# A nanobody against the strand surface of a bacterial DUF2283 protein

The surface that this nanobody covers on its target, a bacterial DUF2283 domain-containing protein, consists of strands and adjoining loops where tyrosines and aliphatic side chains lie among charged ones. All structures and binding changes described here come from computation rather than experiment.

Target sequence: MGVLNFYYDREADILYFSKGNPYAEQESQEIGNDLVVRLNPKTHEVEGLTILNFSGRFTDINAQPIPITAQMQLAST

Starting nanobody: QVQLVESGGGLVQAEGSLRLSCLVSGDFFSALNIGWYRQAPGKQREFVARIVTAIIIQYADSVRGRFTISKDNSKKTLYLQMGSLQPEDTAVYYCRLRSLGVYWGQGTQVTVSS

A model of the two together, with the target as the first chain:
């Protein structure tokens, strides 16, 4: 599962951003600023990001930094 | 498939306590969030409490300090311990689970008499 997905929960105002599907054994870690990462339980690699109070973050156009480094490439067939 | 069944509602006097339960059939452990909402007659459904990613607990301001959300993974059950109940807490209480989809229970009635 290499494709990134996002899910918006309007009722909770939470954006979930994930590599692959969520699963029970993932560990959760708060990283400040109402951000939570989900981690692979064996490798501790980041597999997801949960953004609380999502809609309230757009009061201006400034960038919203997330303290995660990533390698990105297009998924291709 | 996920189904949610609430129980524990009833009639209680003001200042009383109740504990609601929500039994989850299906994949309880992959939930992105799980929580409680309520709807009083003639009003919109409102948020009560939720657990997000197993570690974040949120409460509506109106219940903070009086209600406690918790869960028991071995029983696949979400709880809402309600204390210091007031007539304004009278509503149908619903369990909601967010996984890849959204699931609601059918609700349990809580009635708080003065």
């Amino acid at each position: 599962m290499g494709v990134l997905n996002f899910y918006y929960d309007r009722e909770a105002d939470i954006l979930y951003f994930s590599k692959g599907n969520p699963y029970a054994e993932q560990e959760s870690q708060e990283i400040g600023n109402d951000l939570v990462v989900r981690l692979n339980p064996k490798t501790h690699e980041v597999e997801g990001l949960t953004i609380l109070n999502f809609s309230g973050r757009f009061t201006d156009i400034n960038a919203q930094p997330i303290p995660i480094t990533a390698q990105m490439q297009l998924a291709s067939t | 498939q996920v189904q949610l069944v609430e129980s524990g509602g009833g009639l209680v006097q003001a200042e009383g306590s109740l504990r609601l339960s929500c039994l989850v059939s299906g994949d309880f452990f992959s939930a992105l969030n799980i929580g409680w909402y309520r709807q009083a007659p003639g009003k919109q459904r409102e948020f009560v409490a939720r657990i997000v990613t197993a570690i974040i607990i949120q409460y509506a301001d109106s219940v903070r300090g009086r209600f406690t959300i918790s869960k028991d993974n071995s029983k696949k059950t979400l709880y809402l311990q309600m204390g210091s109940l007031q007539p304004e807490d009278t509503a149908v209480y619903y369990c909601r689970l967010r996984s890849l989809g959204v699931y609601w229970g059918q609700g349990t009635q809580v009635t708080v008499s003065s």

Numbering is sequential along each chain and follows no antibody scheme. Residues belong to the binder unless marked as the target's. Each variant is built on, and compared with, the best design so far, called the incumbent.

## CDR1, CDR2 and the target's strands

With S30L, L32F and Q58R together, predicted affinity is lower than for the starting design. In CDR1, F32 keeps the leucine's packing against target Y7, Y16 and P22 and adds target S18, but loses the backbone hydrogen bond to target Y16. Position 30 stays peripheral. A new salt bridge from R58 in CDR2 to target D34 is not enough to make the combination favorable.

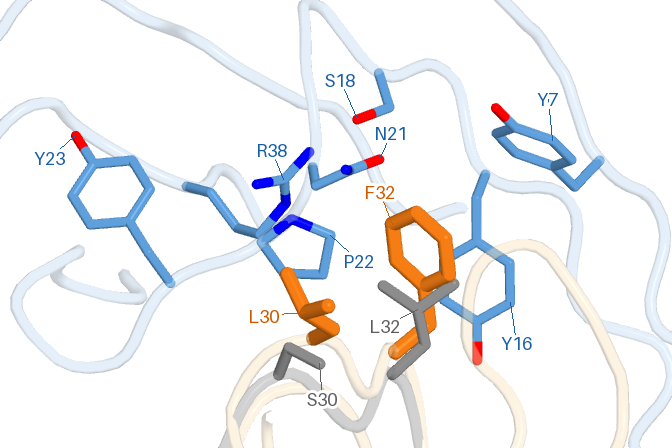
L32F and S30L near target Y7, Y16 and P22, with old side chains gray, new ones orange and target residues blue. Each close-up shows one of several predicted models, with close polar atoms joined by dashes; a bond that most other predictions lack is treated as absent in the text.

R50W, in CDR2, lowers predicted affinity sharply. The arginine rests against target A12, whereas the tryptophan variant cannot be placed reliably on the target. A rigid, bulky ring may not fit where a flexible chain does.

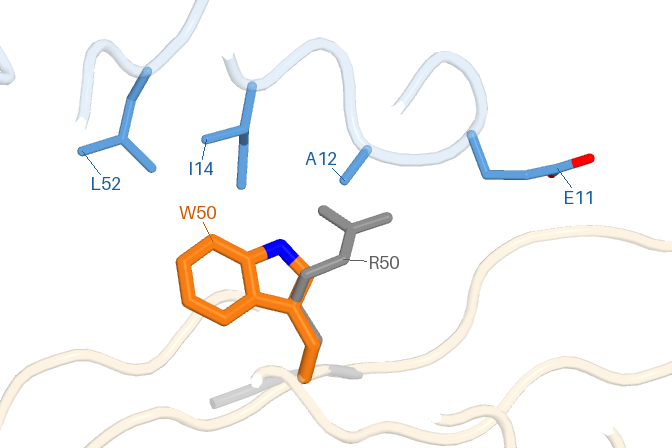
R50W laid onto the earlier design's pose, beside target E11, A12, I14 and L52.

Combining L32F, R50Q and R96K gives lower predicted affinity. F32 again lacks the backbone hydrogen bond to target Y16, and Q50 only grazes target A12 and I14. In CDR3, K96 keeps the salt bridge to target D9 and adds one to target E11, but N33 and R98 lose their contacts with target D9. No single substitution can be assigned the loss.

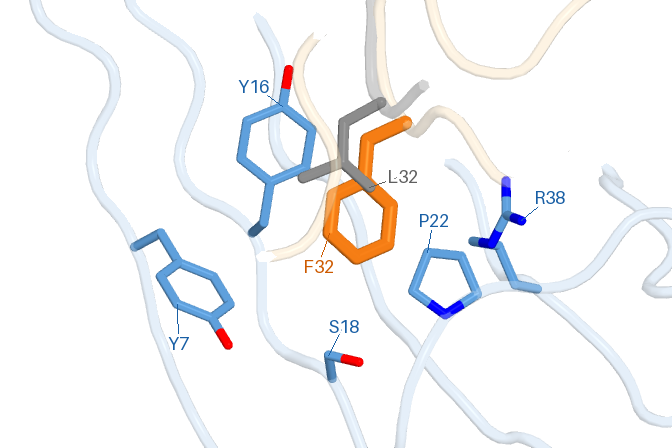
L32F among target Y7, Y16, P22 and R38.

Predicted affinity is far lower for the variant carrying L32E, N33D and T53G, which has no dependable modelled pose. In the incumbent, N33 hydrogen-bonds to target D9 and Y16, and T53 lies against target T50 while its backbone bonds to target S28. Carboxylates near target D9 may be repelled, and glycine may loosen CDR2.

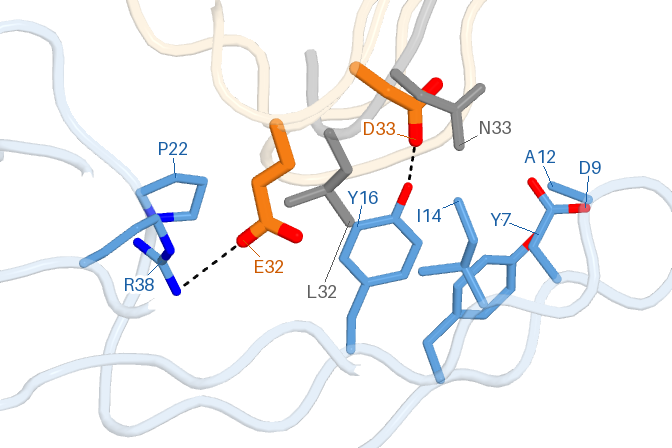
L32E and N33D with target Y7, D9 and Y16.

F29S, L32M and V52M likewise give much lower predicted affinity. The original side chains cover target A24 (F29), target Y7, Y16 and P22 (L32), and target I14 and L52 (V52). The variant's placement is uncertain, so lost hydrophobic cover and crowding by methionine are only possible explanations.

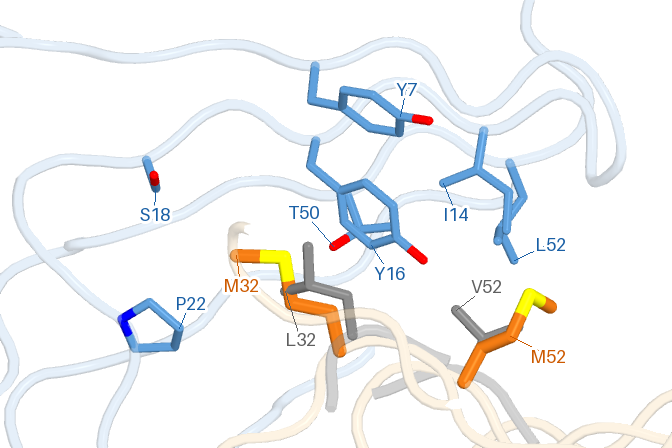
L32M and V52M with target Y7, I14, Y16 and L52.

R50I alone yields lower predicted affinity. The isoleucine gives up the packing on target A12 and only brushes target D9 and Y16. Y37 gains packing on target E11 as R96 loses it, and I55 leaves target V36. Considered with the tryptophan result, this suggests that hydrophobicity is no substitute for arginine's reach or charge.

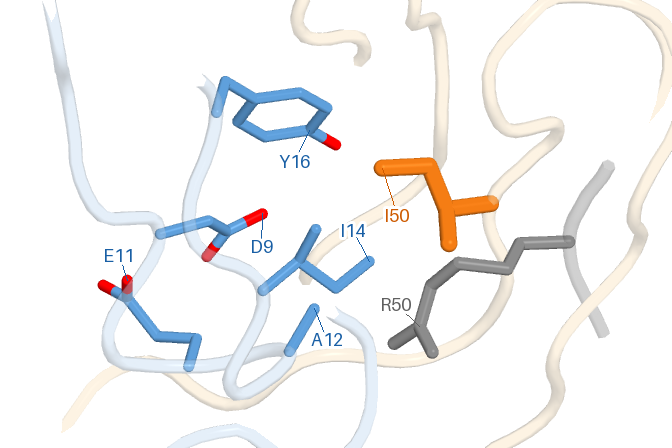
R50I near target D9, A12 and Y16.

## The target's loops and neighboring tyrosines

F29W raises predicted affinity, and this variant replaces the starting design as the incumbent. The tryptophan itself touches target A24 more lightly than the phenylalanine does. The added packing appears elsewhere, between A31 and target P22 and Y23, and between Y37 and target E11. The benefit may therefore be indirect, through a shift in how CDR1 sits.

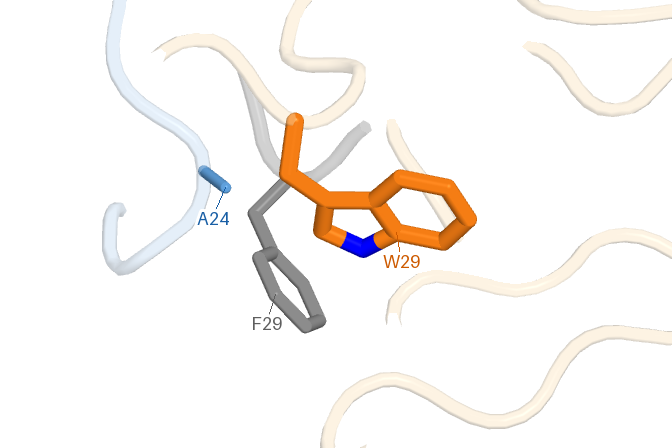
F29W beside target A24.

On the W29 background, A31G, R50P and I55L make predicted affinity far lower, and no reliable complex emerges. In the incumbent, A31 lies on target P22 and Y23, and I55 on target S28, E30 and V36. Glycine frees the backbone and proline restricts it, so either could distort the binding loops, although the effects are not separated.

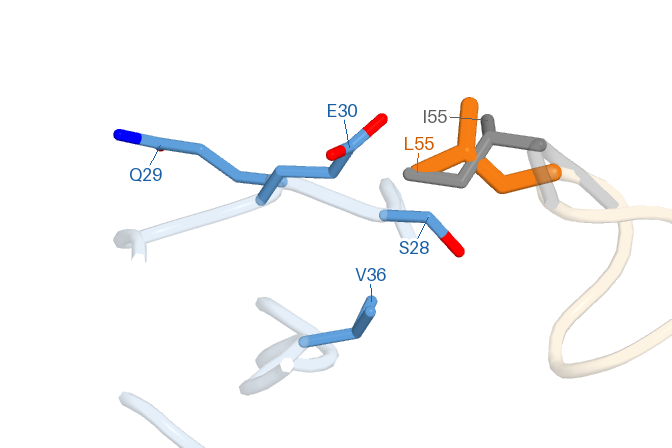
I55L with target S28, Q29, E30 and V36.

The variant with A31T, R98K and L100M also has much lower predicted affinity. T31 loses the alanine's close packing and its backbone hydrogen bond to target R38, perhaps because a branched side chain needs more room. K98 still meets target D9, but M100 keeps only target Y7, letting go of target N21 and P22.

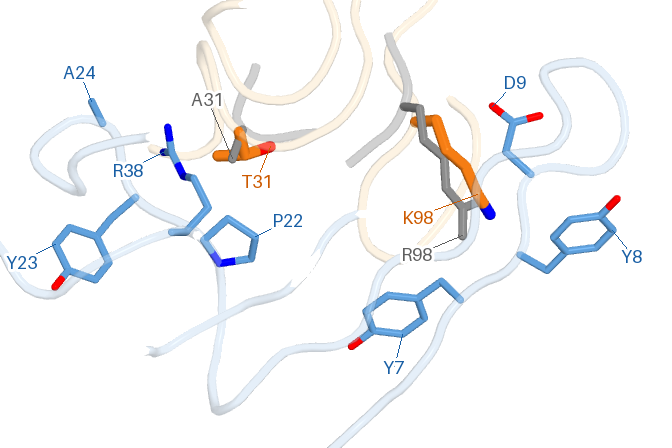
A31T and R98K near target D9, P22, Y23 and R38.

R50N, I56T and L100M together lower predicted affinity. T56 trades packing on target E30 and V36 for a hydrogen bond to target E30, and N50 scarcely reaches target A12. Both M100 and A31 lose their packing on the loop around target P22. New polar contacts, including a salt bridge from R96 to target E11, apparently do not repay these losses.

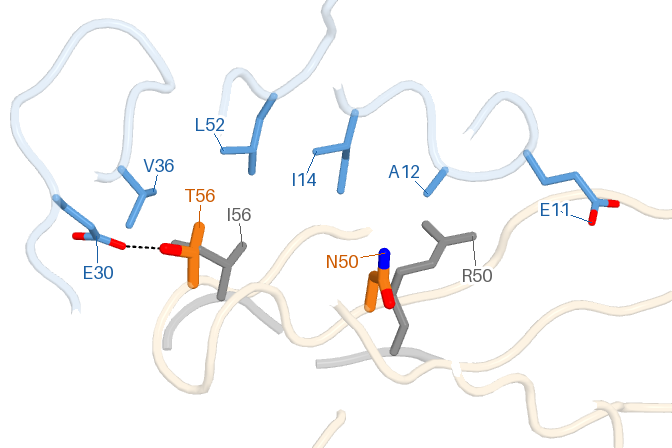
I56T and R50N near target A12, E30, V36 and L52.

Predicted affinity is lower with L32R alone. The arginine preserves the leucine's contacts with target Y16 and P22, adds packing on target Y7 and hydrogen-bonds to target S18. A31 loses target Y23 while S30 gains target A24. These contacts do not readily explain the decline.

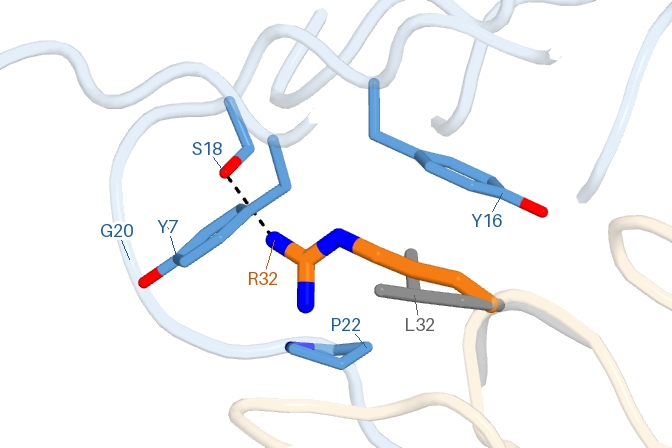
L32R among target Y7, Y16, S18 and P22.

L100H, in CDR3, results in lower predicted affinity. Histidine retains target Y7 but not target N21 or P22, and A31 comes away from target P22 and Y23. The methionine variants show a similar pattern, suggesting that leucine helps seat this target loop against the binder.

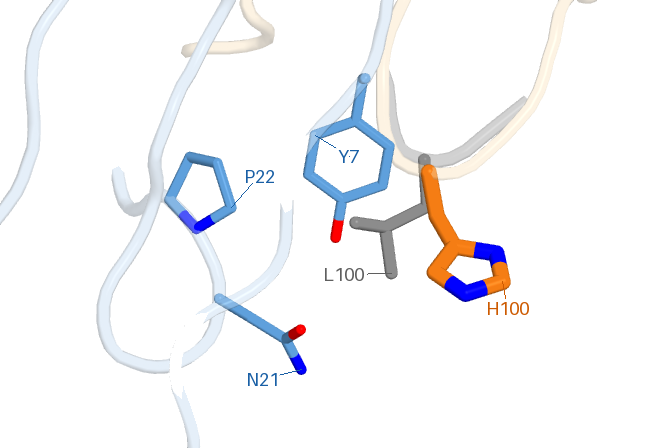
L100H beside target Y7, N21 and P22.

## Around target D9, Y16 and R38

R98Q leaves predicted affinity lower than the incumbent's. Both side chains lie against target D9, so the contacts alone offer no explanation. Removing a positive charge beside the aspartate without gaining a hydrogen bond is a plausible cost.

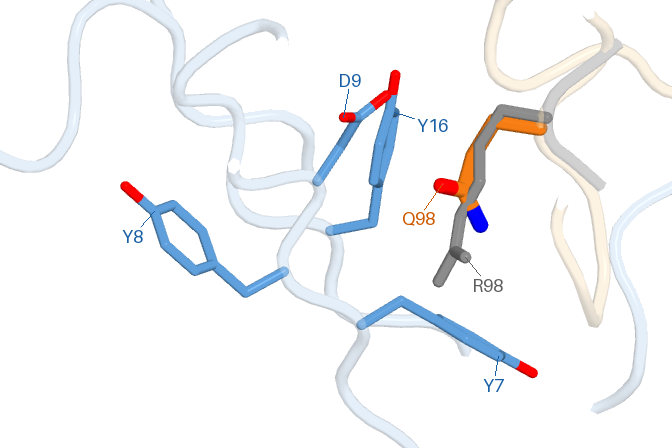
R98Q near target Y7 and D9.

With W29L, T53D and R98N, predicted affinity is higher, and all three substitutions pass into the new incumbent. D53 keeps the backbone hydrogen bond to target S28, replaces the one to target R38 with a salt bridge, hydrogen-bonds to target T50 and adds packing on target V36. N98 hydrogen-bonds to target Y7 and D9, where arginine only packs on the aspartate. L29 sits against target A24, and S30 picks up target Y23 as A31 loses its packing. Better polar pairing probably contributes, but no substitution is tested in isolation.

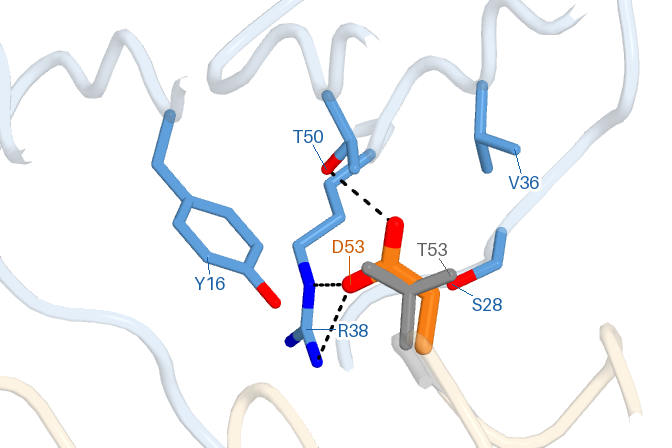
T53D among target S28, V36, R38 and T50.

R96F makes predicted affinity far lower. The salt bridge to target D9 disappears, the phenylalanine finds no lasting contact, and V52 loses target L52. An uncharged ring cannot pair with a carboxylate as arginine does, which likely accounts for much of the drop.

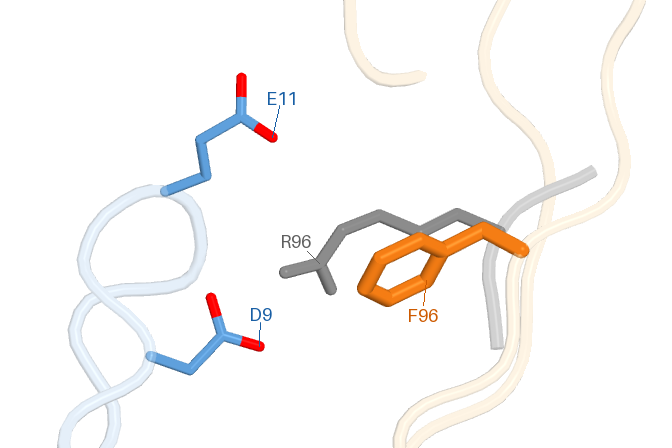
R96F beside target D9 and E11.

L32R, now on the background of L29, D53 and N98, gives higher predicted affinity and is retained. The arginine packs against target Y7 and Y16, whereas the leucine meets target Y16 and P22. D53 gains packing on target R38, and L100 loses target Y7 and P22. Arginine can lie favorably against aromatic rings, but it also reaches these tyrosines in the earlier variant, so the reversal presumably depends on the intervening substitutions.

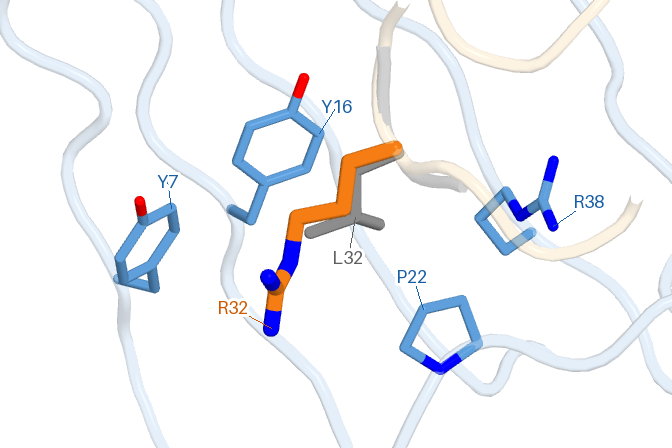
L32R with target Y7, Y16, P22 and R38.

## The interface as a whole

The best design carries F29L, L32R, T53D and R98N relative to the start. Its predicted affinity is far higher than the starting design's, and its interface is modelled with confidence.

Final nanobody: QVQLVESGGGLVQAEGSLRLSCLVSGDFLSARNIGWYRQAPGKQREFVARIVDAIIIQYADSVRGRFTISKDNSKKTLYLQMGSLQPEDTAVYYCRLNSLGVYWGQGTQVTVSS

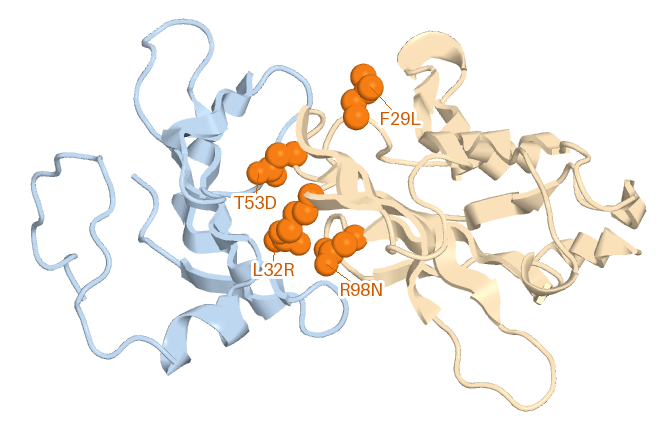
The final complex, with the target pale blue, the binder pale orange and side chains that differ from the start as orange spheres.

The predictions favor a polar network around target D9: a positive side chain at 96, here arginine, with hydrogen-bonding asparagines at 33 and 98. Across the strands, they favor aliphatic V52, I55 and I56 over the surface formed by target I14, S28 to E30, V36 and L52, together with aspartate at 53 beside target R38 and T50. Arginine is preferred at 50, where every variant with a replacement fares worse. Near the target loop from N21 to A24, the better designs keep a hydrophobic residue at 29, alanine at 31 and leucine at 100. Several of these preferences, including D53 and N98, rest only on combined substitutions.

The predictions disfavor tryptophan at 50, phenylalanine at 96 and, less certainly, acidic residues near target D9 or new glycine and proline in the loops. Position 32 needs a side chain that lies against the target's tyrosines, with arginine favored over leucine only in the background containing L29, D53 and N98. A substitution that fails once can therefore merit another test after the interface changes.